Biochemist: The target is a methyltransferase type 11 domain-containing protein from Euryarchaeota, and the binder is a 92-residue minibinder.

Target: MFILRDIGFRNLLGVDPFIERDIVDNGVTILKRTIHELPGTQKFNLIMFHHSFEHLPDQLETLKKAKQLLADNGTILIRMPVKSDEIWKKYGVNWVQIDAPRHVIVHTVRSFEILSEKAGLKINKIIFDSTAFQFWGSELYKRGIPLEIGRRNLKKYFSYKQIKKWEKVAKELNKAQSGDQAIFYLKKR

Starting design: DLRRILREEFGFSEAEQEAMIRLIKRVRDRPPGEPVRFLLIFNADPAKLRRLARLLRSYGVSVRVDEDGDRGILFISSSDLSPEERERRRRQ

Modelled complex:
Amino acid sequence: MFILRDIGFRNLLGVDPFIERDIVDNGVTILKRTIHELPGTQKFNLIMFHHSFEHLPDQLETLKKAKQLLADNGTILIRMPVKSDEIWKKYGVNWVQIDAPRHVIVHTVRSFEILSEKAGLKINKIIFDSTAFQFWGSELYKRGIPLEIGRRNLKKYFSYKQIKKWEKVAKELNKAQSGDQAIFYLKKR
Amino acid sequence: DLRRILREEFGFSEAEQEAMIRLIKRVRDRPPGEPVRFLLIFNADPAKLRRLARLLRSYGVSVRVDEDGDRGILFISSSDLSPEERERRRRQ
């Protein structure tokens, strides 16, 4: 159900500086706030979590809040890594999207369906959109190469032909709903 | 242009790009009087969040940014109109 979690008083919660700044002249206001602090009276036609959901320690409460903020015909769109049996079998703990300690929880499709149902939401559609990154990123981890260094020098570590082959395999995995990343479209039940 | 920037600078997938582009079009093309609101929760540093906000504003949408550590919340809407301004438009 849950594969990996990192729970703690990380510096993100307790020691990272909070900066609130109003940019009055341009009508741009920057405030530090969480989704939980939003008033339930505003409704949104689309709520999108872009690689942010898997970092949250309170996912069920976050989904319940998102449902409260959702307009009747609105959509919640969540893009995140998912545990793929194919990629897990190949890489195990070297799988790049584990990304400990940054990822608190990594879901399977089934575990996220259960979570969504508990929040009173339904999954309307799933699009798998994994890329060659699941391969070359995991290979870098396997070699102990920092991801930032390997990404900047990718041709040093992998041939163009290898990258193209991985791109093709990733597309095939997506069609088979077994790549390591997906977009979930949620609706109110 | 927009699709490439969303993909290359901000890491959005094709489906996310399509959703954002569709929303921008709804904001720009829709009849007055009905706000369309979009909430984006994006895991990025503040400079990247501000660049995204500026990019989206250049396409004619209102954007407000709330920052929460490594996460940002972008409020995207069809209008910057105050409640008073919306009321004036409704009377017309």

How does the binder sit?

Structural biologist: Its first strand pairs, backbone to backbone, with the target strand running from Leu46 to His50. Binder Leu39 rests among nonpolar target side chains, while Glu16, on the binder's second helix, forms a salt bridge with target Arg79. All structures here are computed, as is every verdict on whether binding rises, falls or holds; nothing is measured.

Biochemist: The first trial combines R37I, L39I and I73Y. Binder Arg37 touches target Phe44 and Asn45, Leu39 meets target Ile35, Leu38, Phe44 and Ile47, and Ile73 meets target Thr34. Is this likely to make the binder stickier?

Structural biologist: No, likely far less sticky. No reliable pose emerges, so the cause is unclear and the starting design remains the running best.

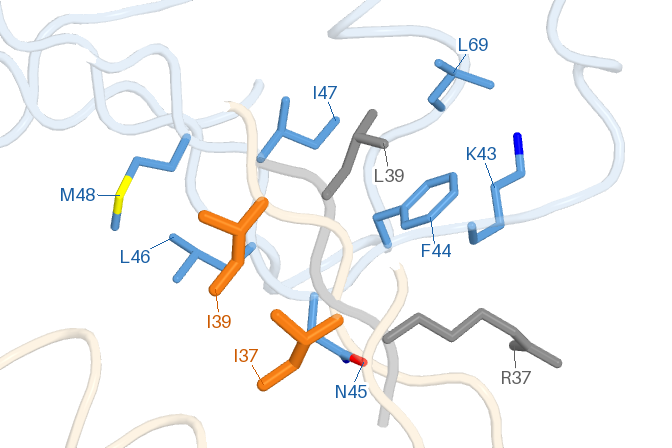
L39I and R37I overlaid on the earlier pose near target Phe44 and Ile47, with old side chains gray, new ones orange and target residues blue. Dashes in these pictures mark polar contacts in a single prediction; the discussion ignores those that don't recur across predictions.

Biochemist: Next come F38V and L39Q. Binder Phe38 lies against target Leu46 and Met48, and Leu39 is in its nonpolar patch. How does binding shift, if at all?

Structural biologist: It is predicted to shift sharply downward, with no dependable pose. Burying glutamine's polar amide may be costly, though the substitutions aren't separated.

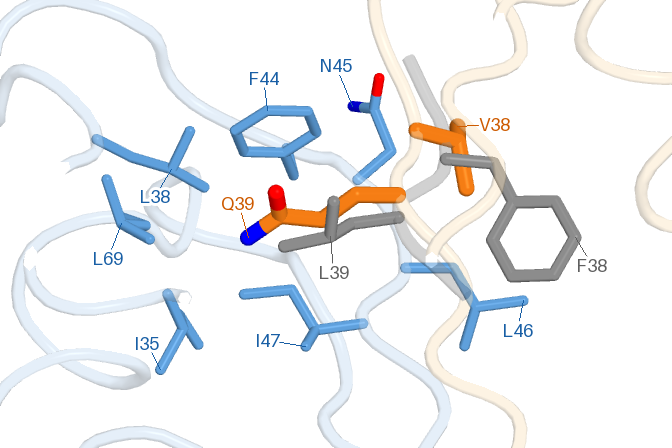
L39Q and F38V overlaid near target Phe44, Leu46 and Ile47.

Biochemist: Consider S13K, F38Y and I41M. Binder Ser13 touches target Arg79, Phe38 covers target Leu46 and Met48, and Ile41 meets target Ile35 and Phe49. Do they compromise binding relative to the running best?

Structural biologist: Yes, they are predicted to. The placement is uncertain, but lysine might be repelled by target Arg79.

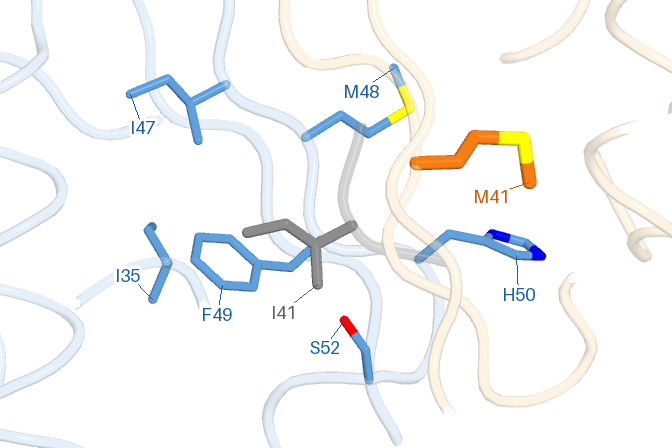
I41M overlaid near target Ile35 and Phe49.

Biochemist: Take E16Q, R37V and F75M. Binder Glu16 engages target His50 and Arg79, Arg37 adjoins target Phe44 and Asn45, and Phe75 contacts target Leu38 and Phe44. Do they damage the interface?

Structural biologist: Yes, binding likely suffers greatly. There is no trustworthy pose, though losing the charge that pairs with target Arg79 could contribute.

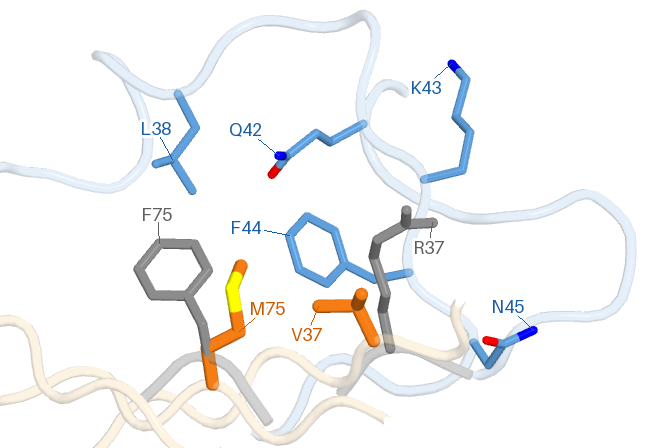
R37V and F75M overlaid near target Leu38, Phe44 and Asn45.

Biochemist: Binder Phe42 leans on target His50, and Asp68 on target Arg33. Are F42R and D68S likely to make it stickier?

Structural biologist: No, likely much less sticky, and the binder isn't convincingly placed. Both substitutions make it more positive, perhaps unhelpful near target arginines. The starting design still stands.

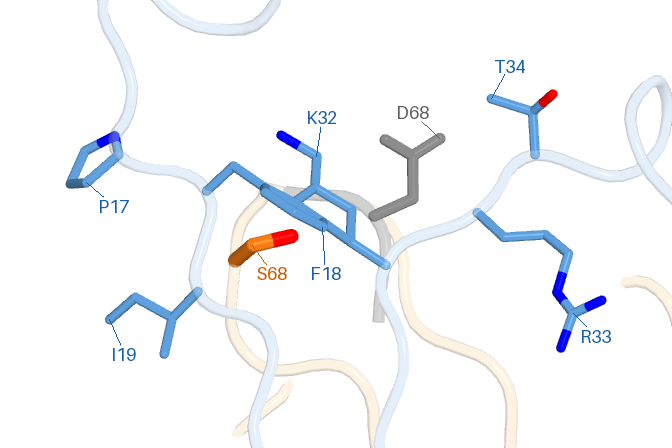
D68S overlaid near target Lys32 and Arg33.

Biochemist: Binder Glu67, on the second strand, touches target Ile30 and makes backbone hydrogen bonds with target Leu31 and Arg33. How does binding shift with E67I alone?

Structural biologist: It shifts upward in the prediction, giving a new running best. The pose moves, Ile67 has no consistent target contact, and binder Asp66 stops resting against target Arg33. The contacts don't explain the gain.

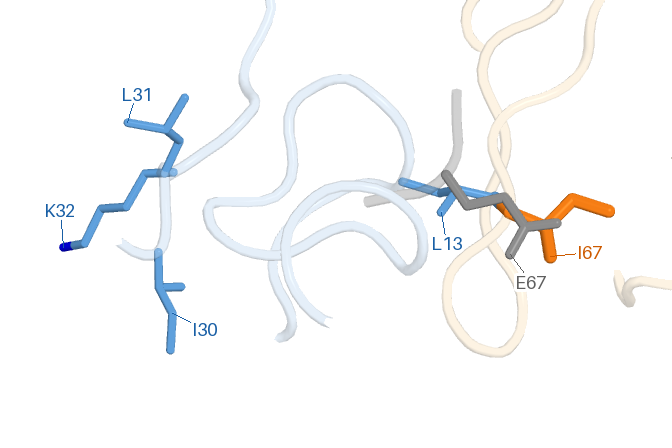
E67I near target Ile30 and Leu31.

Biochemist: Binder Ile41 touches target Ile35 and Phe49, while its backbone bonds to target Met48, His50 and Ser52. Does I41D compromise binding?

Structural biologist: Yes, predicted binding falls, so it isn't kept. Asp41 retains the backbone bonds and adds a hydrogen bond to target Ser52, but loses target Ile35, and binder Leu39 loses target Leu38. In this setting, the new bond may not repay the cost of shielding a charge from water.

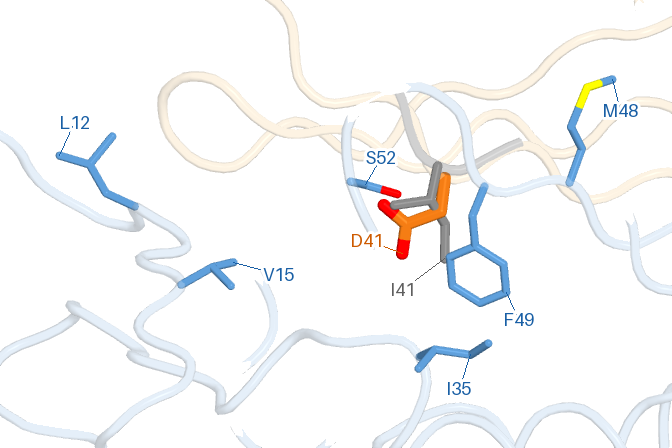
I41D near target Ile35, Phe49 and Ser52.

Biochemist: Now R37F, F38M and L40M. Binder Arg37 lies along target Gln42 and Phe44, Phe38 meets target Leu46 and Met48, and Leu40 also meets that methionine. Do they damage the interface?

Structural biologist: Yes, binding likely suffers badly. Three neighbors in the pairing strand change together, and without a credible pose I can't single one out.

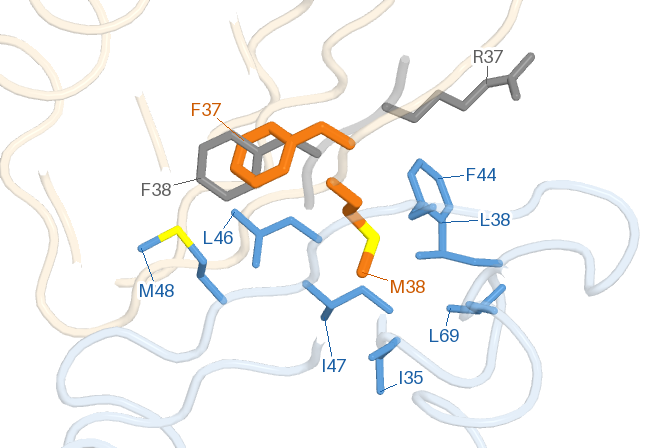
R37F and F38M near target Phe44, Leu46 and Met48.

Biochemist: What about S13A, M20L and F38A? Binder Ser13 touches target Arg79, Met20 only grazes target Met48, and Phe38 covers target Leu46 and Met48. Is the binder likely to be stickier?

Structural biologist: Yes, likely far stickier, and all three join the running best. Ala13 keeps target Arg79, Leu20 settles against target Met48, and Ala38 retains only target Leu46. The pose shifts, bringing binder Ala15 onto target Ile183 and Ala19 onto target Leu46. Removing the ring may let the helix approach more closely than valine, tyrosine or methionine would, though no substitution is isolated.

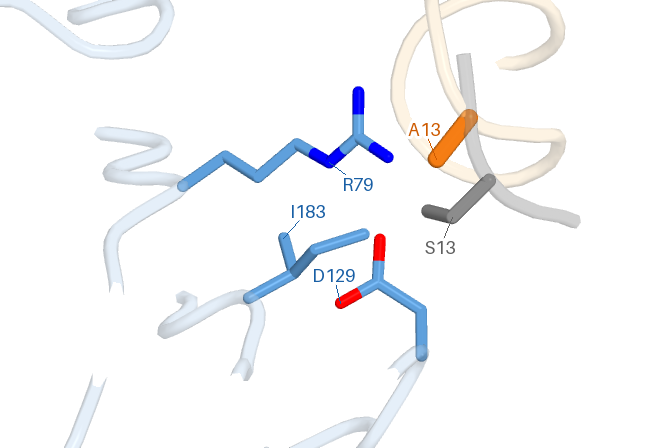
S13A near target Arg79 and Ile183.

Biochemist: Next are E16Q, P46I and V63N. Binder Glu16 contacts target Met48, His50 and Arg79, while Pro46 and Val63 have no lasting target contact. How does binding shift?

Structural biologist: It is predicted to shift downward. Gln16 hydrogen bonds to target His50 and Arg79 but cannot form the salt bridge, and the other two still make no regular contact. The pose moves, also breaking binder Asp66's salt bridge with target Arg33. Lost charge pairing is a plausible cause, though effects on the binder's fold are possible.

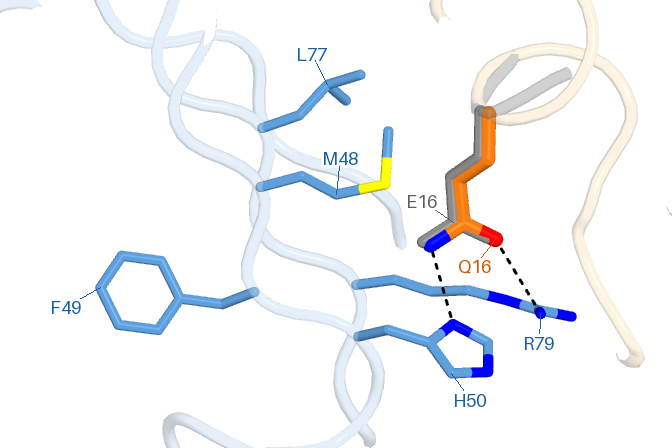
E16Q near target His50 and Arg79.

Biochemist: Binder Gly11 bonds through its backbone to target Arg79, Ala13 touches that arginine, and Leu20 meets target Met48. Do G11S, A13W and L20D compromise binding?

Structural biologist: Yes, severely, according to the prediction. With no settled pose, I can only suggest that tryptophan crowds the loop or that aspartate suits a nonpolar neighbor poorly.

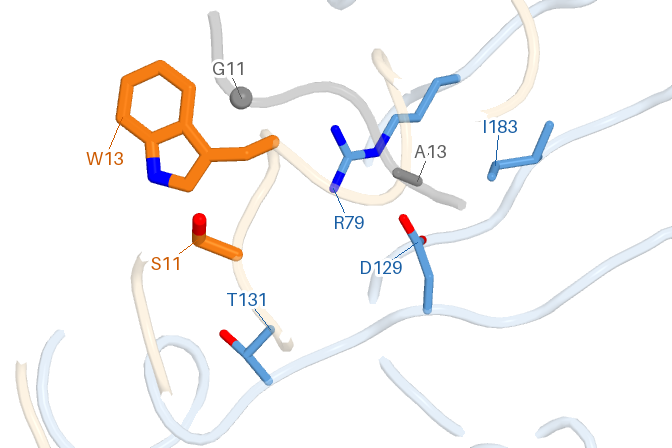
A13W and G11S overlaid near target Arg79 and Ile183.

Biochemist: This trial pairs I41D with N43E. Binder Ile41 rests on target Phe49, and Asn43 on target Ser52. Do they damage the interface?

Structural biologist: Yes, binding likely suffers, so neither is kept. Asp41 hydrogen bonds to target Ser52, while Glu43 bonds to target His55 and forms a salt bridge with target Arg102. However, binder Ala15, Ala19 and Leu39 lose target Ile183, Leu46 and Leu38, respectively. The polar gains apparently don't offset the lost packing.

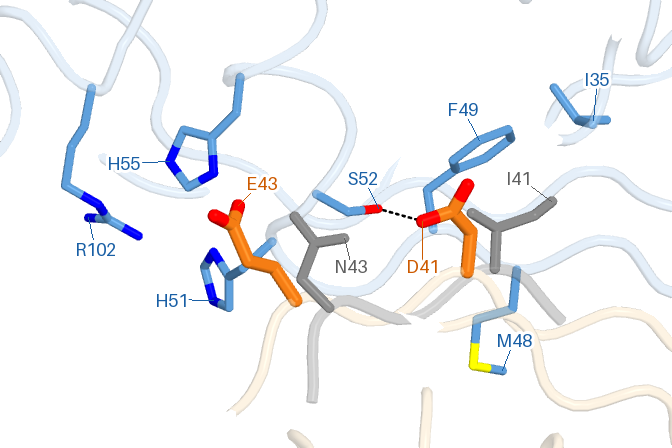
I41D and N43E near target Ser52, His55 and Arg102.

Biochemist: Binder Pro35 just brushes target Asn45, and Leu39 sits among target Ile35, Leu38, Phe44 and Ile47. Are P35R and L39F likely to make it stickier?

Structural biologist: Yes, likely stickier, and both are carried forward. Arg35 remains peripheral. In a shifted pose, Phe39 keeps its backbone bonds and touches target Phe44, Ile47 and Leu69, while binder Phe75 gains target Thr34. The ring may fill this patch better than leucine, isoleucine or glutamine, although P35R could contribute.

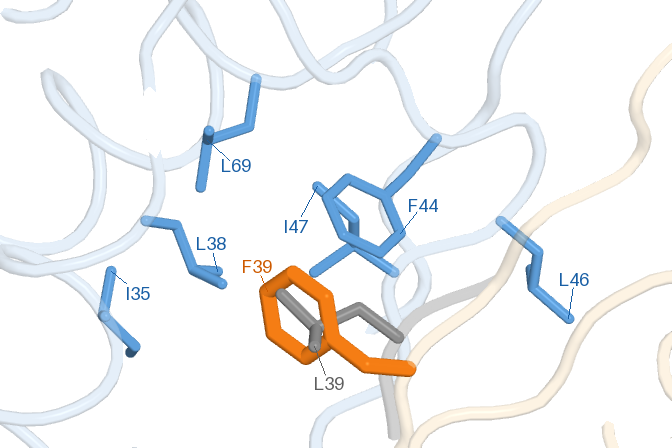
L39F near target Phe44, Ile47 and Leu69.

Biochemist: Now I41D, F42V and F75L. Binder Ile41 touches target Leu31, Phe49 and Ser52, Phe42 meets target His50, and Phe75 meets target Thr34, Leu38 and Phe44. How does binding shift?

Structural biologist: It is predicted to shift upward, making this the running best. Asp41 hydrogen bonds to target Ser52, Val42 keeps target His50, and Leu75 keeps only target Leu38. As the pose adjusts, binder Asn43 gains a backbone bond with target His50, and Phe39 trades target Leu69 for Phe49. The smaller side chains may let the strand pairing extend. Since I41D lowers predicted binding on its own earlier, it may depend on context or simply be outweighed here.

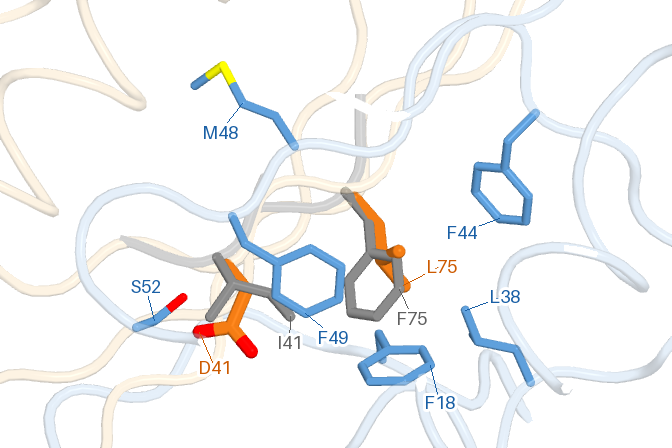
I41D and F75L near target Leu38, Phe49 and Ser52, with the old binder laid onto the new pose.

Biochemist: Consider F12R, E16R and R50V. Binder Phe12 lies on target Met48 and His50, Glu16 pairs with target Arg79, and Arg50 skims target Asp22. Do they compromise binding?

Structural biologist: Yes, predicted binding drops steeply, and no clear pose remains. Two new arginines near target Arg79 could replace attraction with repulsion.

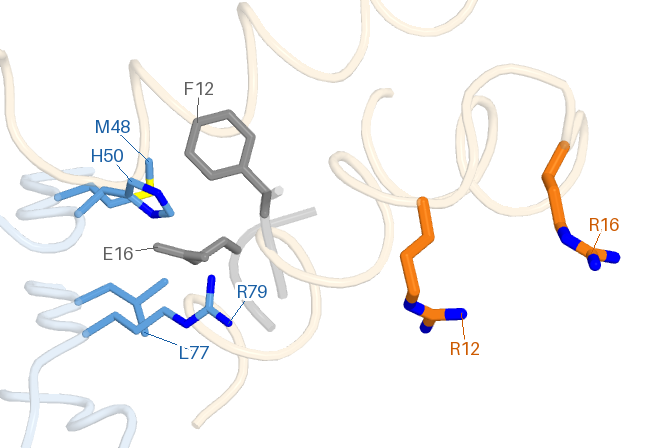
E16R and F12R overlaid near target Met48, His50 and Arg79.

Biochemist: Which design is best overall?

Structural biologist: The one carrying S13A, M20L, P35R, F38A, L39F, I41D, F42V, E67I and F75L. It is predicted to bind far better than the start, with a confidently modelled interface.

Final design: DLRRILREEFGFAEAEQEALIRLIKRVRDRPPGERVRAFLDVNADPAKLRRLARLLRSYGVSVRVDIDGDRGILLISSSDLSPEERERRRRQ

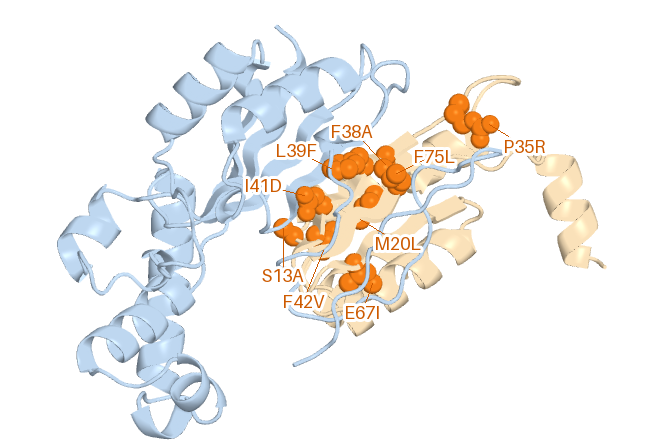
The whole final complex, with the target pale blue, the binder pale orange and side chains that differ from the start as orange spheres.

Biochemist: So what does this target want from a binder?

Structural biologist: The predictions favor a strand, binder residues 37 to 43, paired along target Asn45 to His50. They favor a large nonpolar side chain at binder position 39, facing target Phe44 and Ile47, and a small one at 38, with the helix close against target Leu46 and Ile183. They also favor keeping binder Glu16 opposite target Arg79, Phe12 over target Met48 and His50, and a small residue at 13. Isoleucine is preferred to glutamate at binder position 67, for unclear reasons, while Asp41 appears in an improvement only alongside Val42 and Leu75.

They disfavor positive charge or bulk near target Arg79, a polar residue at binder position 39, and extra polar bonds gained at the expense of packing. Every variant replacing binder Arg37 also fares much worse in prediction. Most substitutions come in groups, so these preferences are largely inferences.